Any binder for this site on cytokinin riboside 5'-monophosphate phosphoribohydrolase from Pediococcus faces a chemically mixed surface. Helices, strands and loops place aliphatic and aromatic side chains next to carboxylates, which are costly to strip of water unless they find new polar partners. The starting design is a 63-residue minibinder that presents two helices to this surface.

Target sequence: MKSIRSICVFCGSNTGYDDNFKKITIELADYLAVHHYRLVYGGGRLGLMGVLGNEMLDKGGDVLGVIPKVLVNEKLARIPNDKIITTADISERKQYMLDASDAFIALPGGFGTFEEFFTMLSWSQINLHQNPLALLNVDGFYAPLIQLLNQAAEAGFAPKENLDLFVTAKHIPELFEKMGSFRHTQPTKWTN

Starting binder: SMSLRERVIARLQEVMRRRKRRFREFYARSSDYQELYEELRRANAGDDREIARLQAELRALSR

Predicted structure:
């Protein structure tokens, strides 16, 4: 199994209303920095994304920001320019995030976070990558999404083994244990 | 005895593995991520076209 050294984190550009969203984000940054993981992320200044990046930088952690040109104003970005990849568009951003990463974690977020999670899940379904893909289910935030994914498999829209393409936990130590023991199957997207 | 779909997926995996290996190699010798991106963009151009073609082929086989 390939070791994990670089972790891409998807998260909201807002902080949300539950103080635990910010608290777990700070805890994740601490964990990444202490264990010497490189953070790959969207590079933005706002919301949980800004919290994550600022905490990593404050702790001297290794970061790589991947920012599409349409979303960057160089004077607003906090991370050093030599730690940023500026891509032509959002599609290229996701490709470079994939290239740079050994695993993916979704923190709470909005529709962009969900889109990113589903992109990596869909790419895993067709074996474009074999990386662990994780939902950090803070205070049950992802419970409805997990239920919907289970329902899709139960209804026959995805093979049941596709539910093994991601891991979930409510707390960081357990999440990393599951990510470390993750084994990518050779799934099919199609039932029967 | 691999099906056509299985062969397309295997090619996609190989191309994606090549891109990741290339990222690691270029990253190891680069001190500026914008220069890294420019080198990778040029080096990945053929792979990007092949990925697009293979993805379209896979979609056609899934109908």
């Amino acid at each position: 199994m390939k070791s994990i050294r670089s972790i891409c984190v998807f998260c909201g550009s807002n902080t949300g209303y539950d103080d635990n969203f910010k608290k777990i984000t700070i805890e994740l940054a601490d964990y990444l920095a202490v264990h010497h993981y490189r953070l790959v992320y969207g590079g933005g200044r706002l919301g949980l994304m800004g919290v994550l990046g600022n905490e990593m930088l404050d702790k001297g952690g290794d970061v790589l920001g991947v920012i599409p040109k349409v979303l960057v104003n160089e004077k607003l970005a906090r991370i050093p320019n030599d730690k940023i990849i500026t891509t032509a568009d959002i599609s290229e951003r996701k490709q470079y995030m994939l290239d740079a990463s050994d695993a993916f974690i979704a923190l709470p977020g909005g529709f962009g976070t969900f889109e990113e999670f589903f992109t990596m899940l869909s790419w895993s379904q067709i074996n474009l990558h074999q990386n662990p893909l994780a939902l950090l289910n803070v205070d049950g935030f992802y419970a409805p999404l997990i239920q919907l994914l289970n329902q899709a498999a139960e209804a026959g829209f995805a093979p049941k083994e596709n539910l093994d393409l991601f891991v979930t936990a409510k707390h960081i130590p357990e999440l990393f244990e599951k990510m470390g023991s993750f084994r990518h199957t050779q799934p099919t997207k199609w039932t029967n | 005895s691999m099906s056509l779909r299985e062969r397309v997926i295997a090619r996609l995996q190989e191309v994606m593995r090549r891109r990741k290996r290339r990222f690691r190699e270029f990253y190891a010798r680069s001190s500026d991520y914008q220069e890294l991106y420019e080198e990778l963009r040029r080096a990945n151009a053929g792979d990007d076209r092949e990925i697009a073609r293979l993805q379209a082929e896979l979609r056609a086989l899934s109908r």

All structures and effects described here come from computation, not from experiment. Each mutant is compared with the reference, the best design up to that point, and mutations always refer to the binder.

With K20M, the modelled interface deteriorates sharply. The lysine, in helix 1, hydrogen-bonds to the backbone of target S101 and forms a salt bridge with target D102, although it also lies near the like charge of target K2. Methionine can make neither bond, which may be why the mutant cannot be placed reliably on the target.

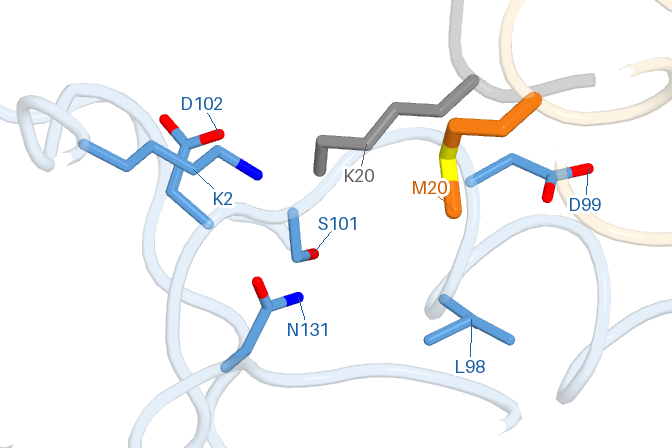
K20M near target K2, S101 and D102, with the old side chain gray, the new one orange and target residues blue. Each close-up shows one of several predicted models, with close polar atoms joined by dashes; only those that persist from model to model count as bonds in the text.

S31P is predicted to be very helpful and becomes the reference. This serine, in the loop between the helices, has no lasting target contact, and proline only grazes target D82. Elsewhere, binder I9 gains contact with target W190 and binder D32 with target D82, while binder Y33 hydrogen-bonds to target R38. Binder K20 loses its salt bridge, and binder R41 its backbone hydrogen bond to target Y96. Proline restricts the backbone, so it may act by setting the loop's shape.

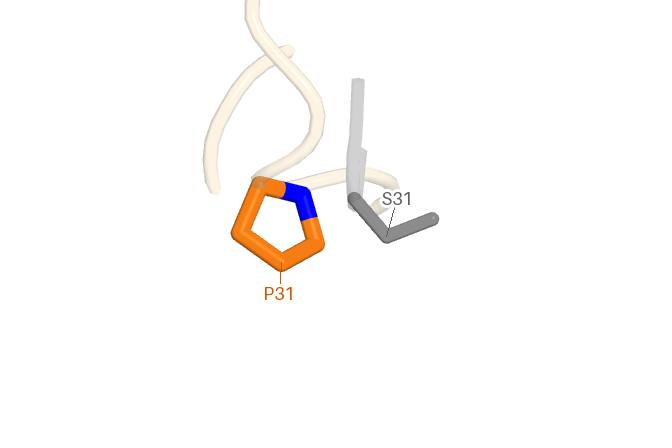
S31P, with no target residue near enough to be drawn.

F23V makes the modelled interface much worse. The phenylalanine in helix 1 rests against target Y96, D99 and A100, whereas the valine mutant has no dependable binding geometry. Valine is probably too short to cover this patch, and it is also a poorer helix former.

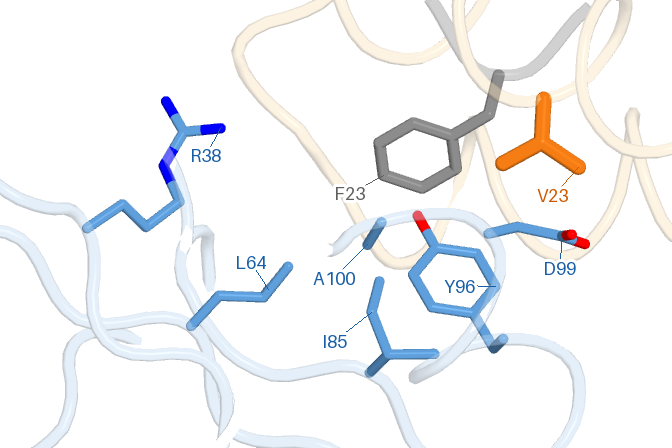
F23V with target Y96, D99 and A100.

Q34N is predicted to be harmful. Early in helix 2, glutamine lies against target N81, and the shorter asparagine hydrogen-bonds to that residue's backbone instead. Binder R5 gains contact with target W190, but binder D32 leaves target D82. The new bond apparently does not compensate for the altered fit.

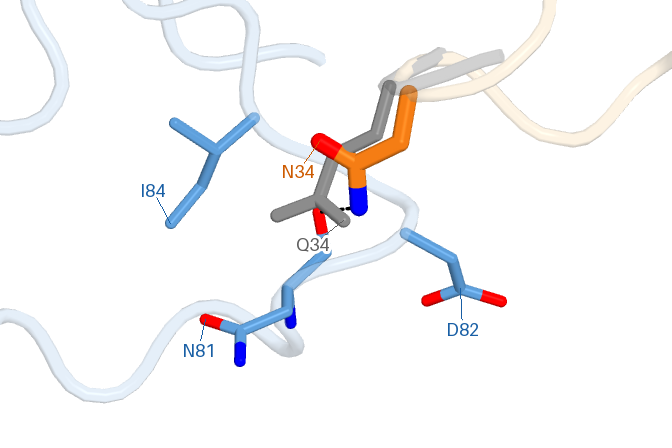
Q34N with target N81, D82 and I84.

The modelled interface deteriorates with I9L. Isoleucine in helix 1 touches target I126 and W190, but its isomer keeps only I126. Binder K20 recovers its salt bridge, while binder D32 and Y33 lose contacts at the far end of the site. Branching seems to matter here even when hydrophobicity is similar.

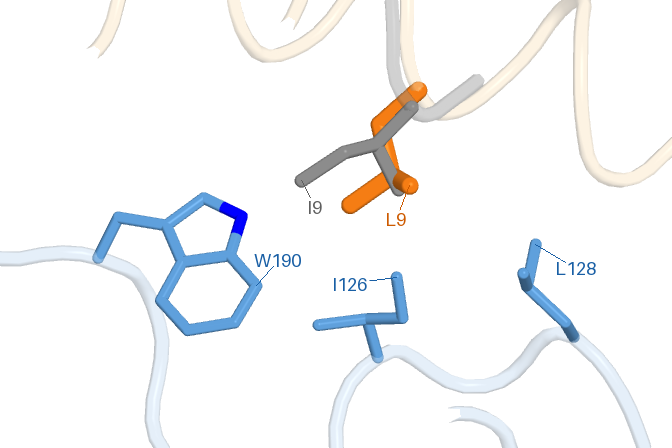
I9L with target I126, L128 and W190.

For N44F, the prediction is severe harm. The asparagine in helix 2 only brushes target Y96, and with phenylalanine the model finds no convincing arrangement of the complex. The ring may need more room than is available, though there are no new contacts from which to judge.

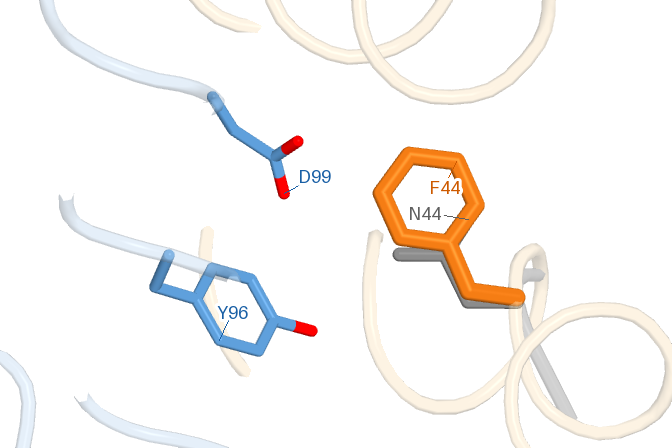
N44F with target Y96 and D99.

Y37N is predicted to do harm. This helix 2 tyrosine nestles among target I85, T87, E92 and Y96, and hydrogen-bonds to E92. Asparagine is polar but lacks the reach, making only a glancing contact with target T86. Binder R41 gains a hydrogen bond to the T86 backbone, evidently a poor replacement, and binder I9 loses target W190.

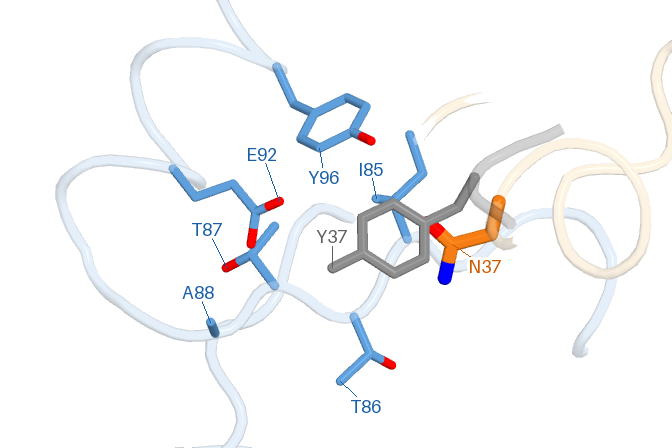
Y37N with target I85, T86, T87, E92 and Y96.

Under Y37F, the modelled interface deteriorates greatly. Without the hydroxyl, the bond to target E92 disappears and the ring retains only target I85. Binder Y33 also loses its hydrogen bonds to target R38 and D82, despite new ones from binder Q13, Y27 and R41. The hydroxyl plausibly holds the ring in position, so that removing it disturbs more than one bond.

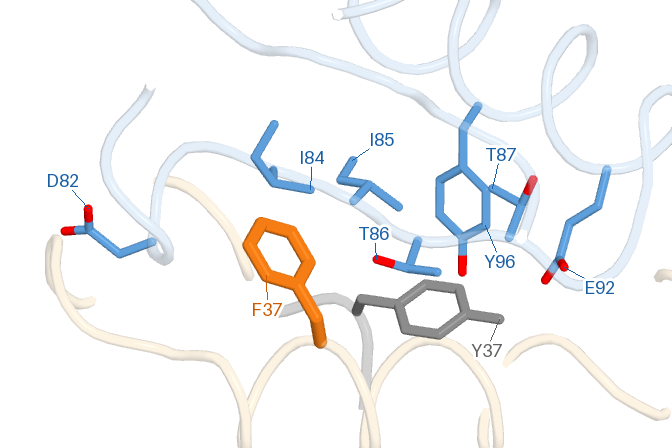
Y37F with target I85, T87, E92 and Y96.

Y33A improves the modelled interface and is carried forward with S31P. The tyrosine, at the start of helix 2, hydrogen-bonds to target R38 and touches target L64, D82, K83 and I85. Alanine preserves the backbone-to-backbone hydrogen bond with D82 and sits against target K83 and I84, while binder I9 loses target W190. The lost contacts do not explain the gain, but a small, helix-favoring residue may let the backbone settle more easily here.

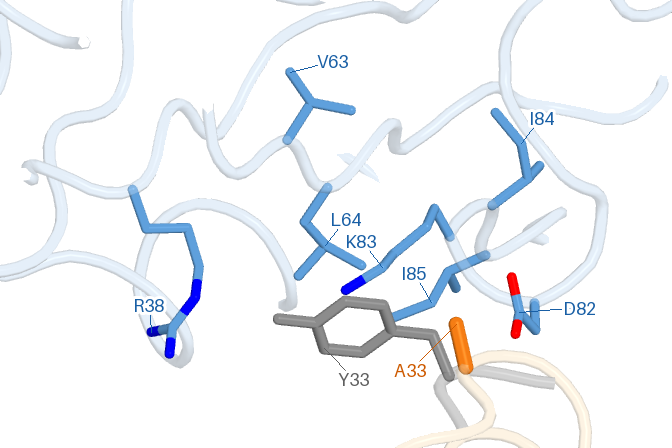
Y33A with target R38, L64, D82, K83 and I84.

Q13R is predicted to be harmless but brings no advantage, so the reference stays. Both side chains reach from helix 1 to hydrogen-bond with the backbone of target I126 and lie along target N127. Arginine also touches target L128, to no evident effect.

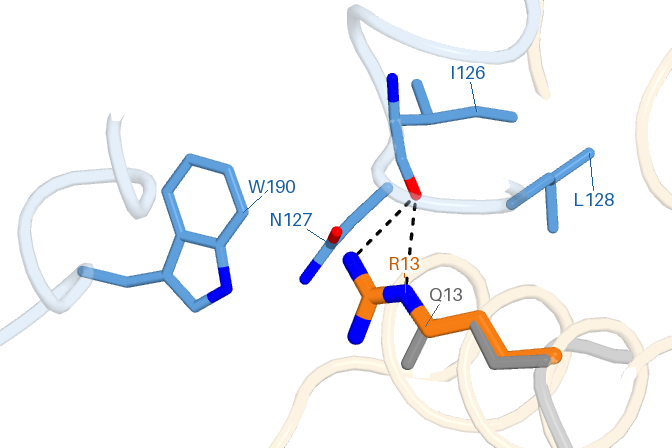
Q13R with target I126, N127 and L128.

With Y37V, the modelled interface worsens. Of the tyrosine's target partners, now I85, T86, T87, E92 and Y96, valine keeps only I85. Binder F23 moves into contact with I85, and binder R41 bonds to the T86 backbone and pairs with E92, without making up the loss. The three replacements together suggest that position 37 needs both the ring and its hydroxyl.

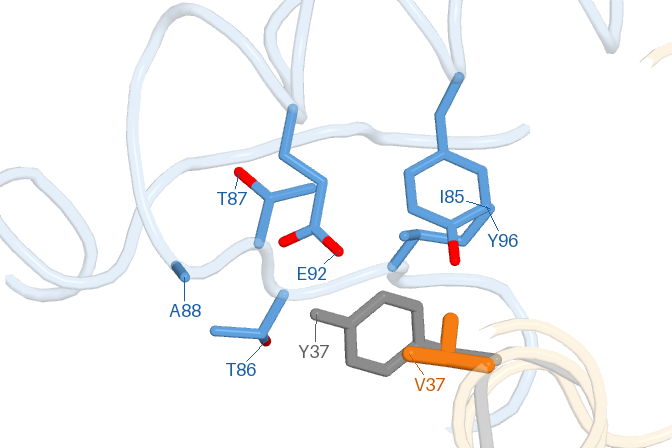
Y37V with target I85, T86, T87, E92 and Y96.

R19Y is predicted to be harmful. Arginine in helix 1 runs along target Q95 and D99 and forms a salt bridge with the latter. Tyrosine touches Q95 alone, and binder L12 loses target L128. A neutral ring seems a poor substitute for a flexible cation beside this carboxylate.

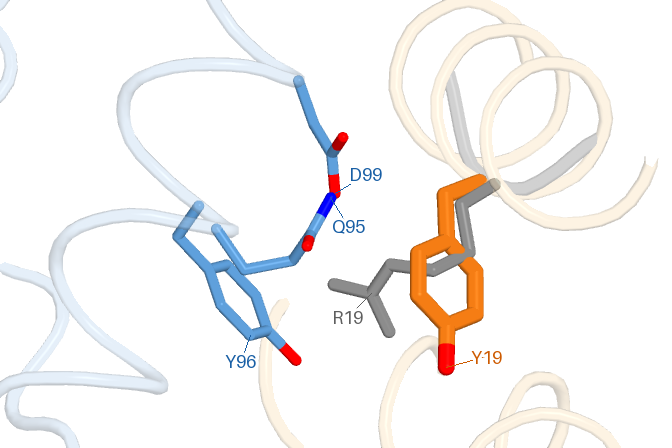
R19Y with target Q95, Y96 and D99.

The modelled interface deteriorates on making F23Y. The new ring keeps target D99 and A100 but loses target Y96. Binder R19 also leaves target Q95, and binder Y27 loses its hydrogen bond to target R38. The added hydroxyl finds no bonding partner on the target and may push the ring out of place.

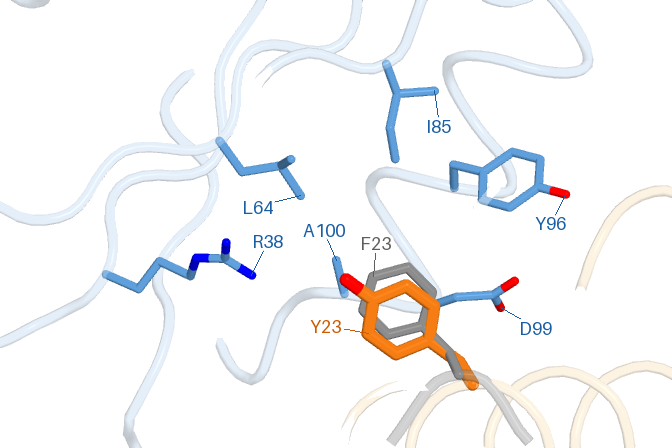
F23Y with target R38, Y96, D99 and A100.

A33L is predicted to be strongly harmful. Leucine adds contacts with target L64 and D82 and keeps K83 and I84, but it lacks alanine's backbone hydrogen bond to D82, and binder D32 loses contact with that residue too. Since the larger tyrosine retains the bond, leucine's branched shape is a likelier cause than size alone.

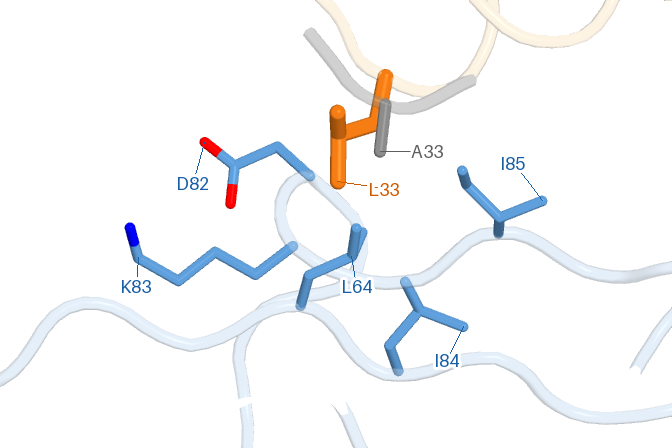
A33L with target L64, D82, K83 and I84.

D32R causes a large deterioration in the modelled interface. Both the loop aspartate and the arginine touch target D82, and no salt bridge appears. Charge alone would favor arginine, so the contacts leave the result unexplained. One possibility is that aspartate stabilizes the start of helix 2, as it often does just ahead of a helix.

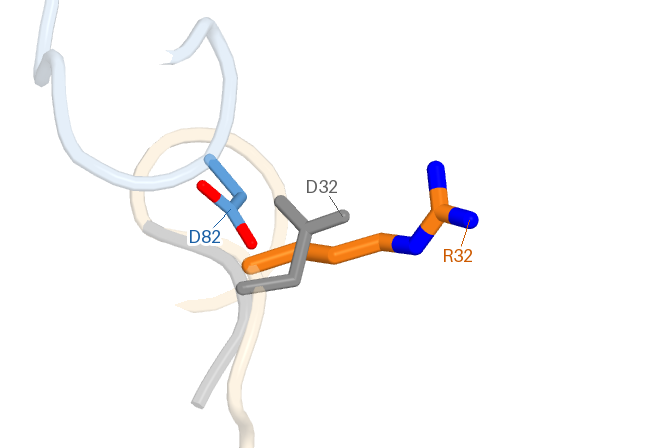
D32R with target D82.

M16F is predicted to be helpful and joins the reference. Methionine in helix 1 contacts target W123 and L128, and phenylalanine extends this to target Q95 and L98. Binder L12 loses L128, while binder K20 regains its salt bridge with target D102. The broad, rigid ring probably fills this largely hydrophobic patch more completely.

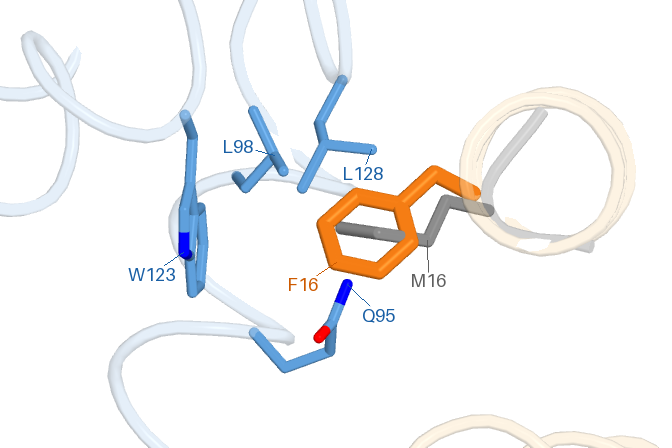
M16F with target Q95, L98, W123 and L128.

R17Q leaves the modelled interface about as good as before and is not kept. Neither side chain at this helix 1 position makes a persistent target contact. A salt bridge appears between binder R24 and target D102, with no clear benefit.

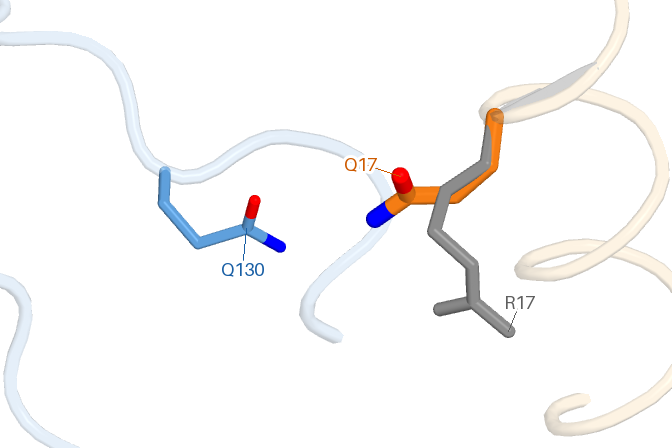
R17Q with target Q130.

The best design overall is S31P+Y33A+M16F, whose interface is modelled with confidence and predicted to be far better than that of the starting design.

Final binder: SMSLRERVIARLQEVFRRRKRRFREFYARSPDAQELYEELRRANAGDDREIARLQAELRALSR

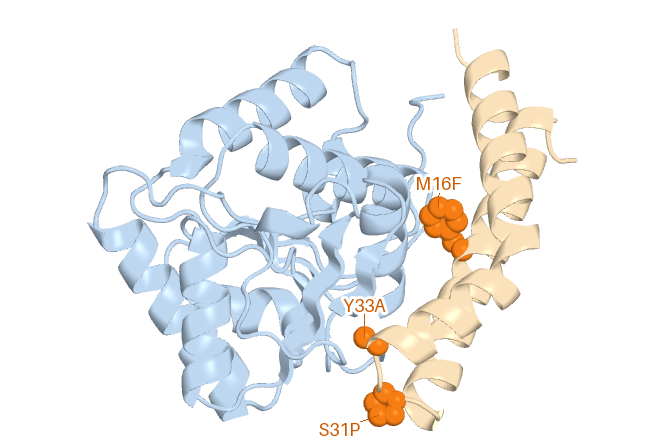
The final complex, with the target pale blue, the binder pale orange and the side chains changed from the start as orange spheres.

For this target, the predictions favor a binder anchored by three aromatic side chains: F16 against target L98, W123 and L128, F23 against target Y96, D99 and A100, and Y37, whose hydroxyl reaches target E92. They also favor the cations R19 and K20 beside target D99 and D102, and isoleucine over leucine at binder position 9. Around the binder's loop, the preferred residues are P31, D32, A33 and Q34, with the alanine backbone bonded to target D82. Binder position 13 accepts glutamine or arginine, as does position 17. The changes to avoid are removing the charge at 19 or 20, shrinking or hydroxylating the ring at 23, losing the ring or hydroxyl at 37, and introducing arginine at 32, leucine at 33 or phenylalanine at 44.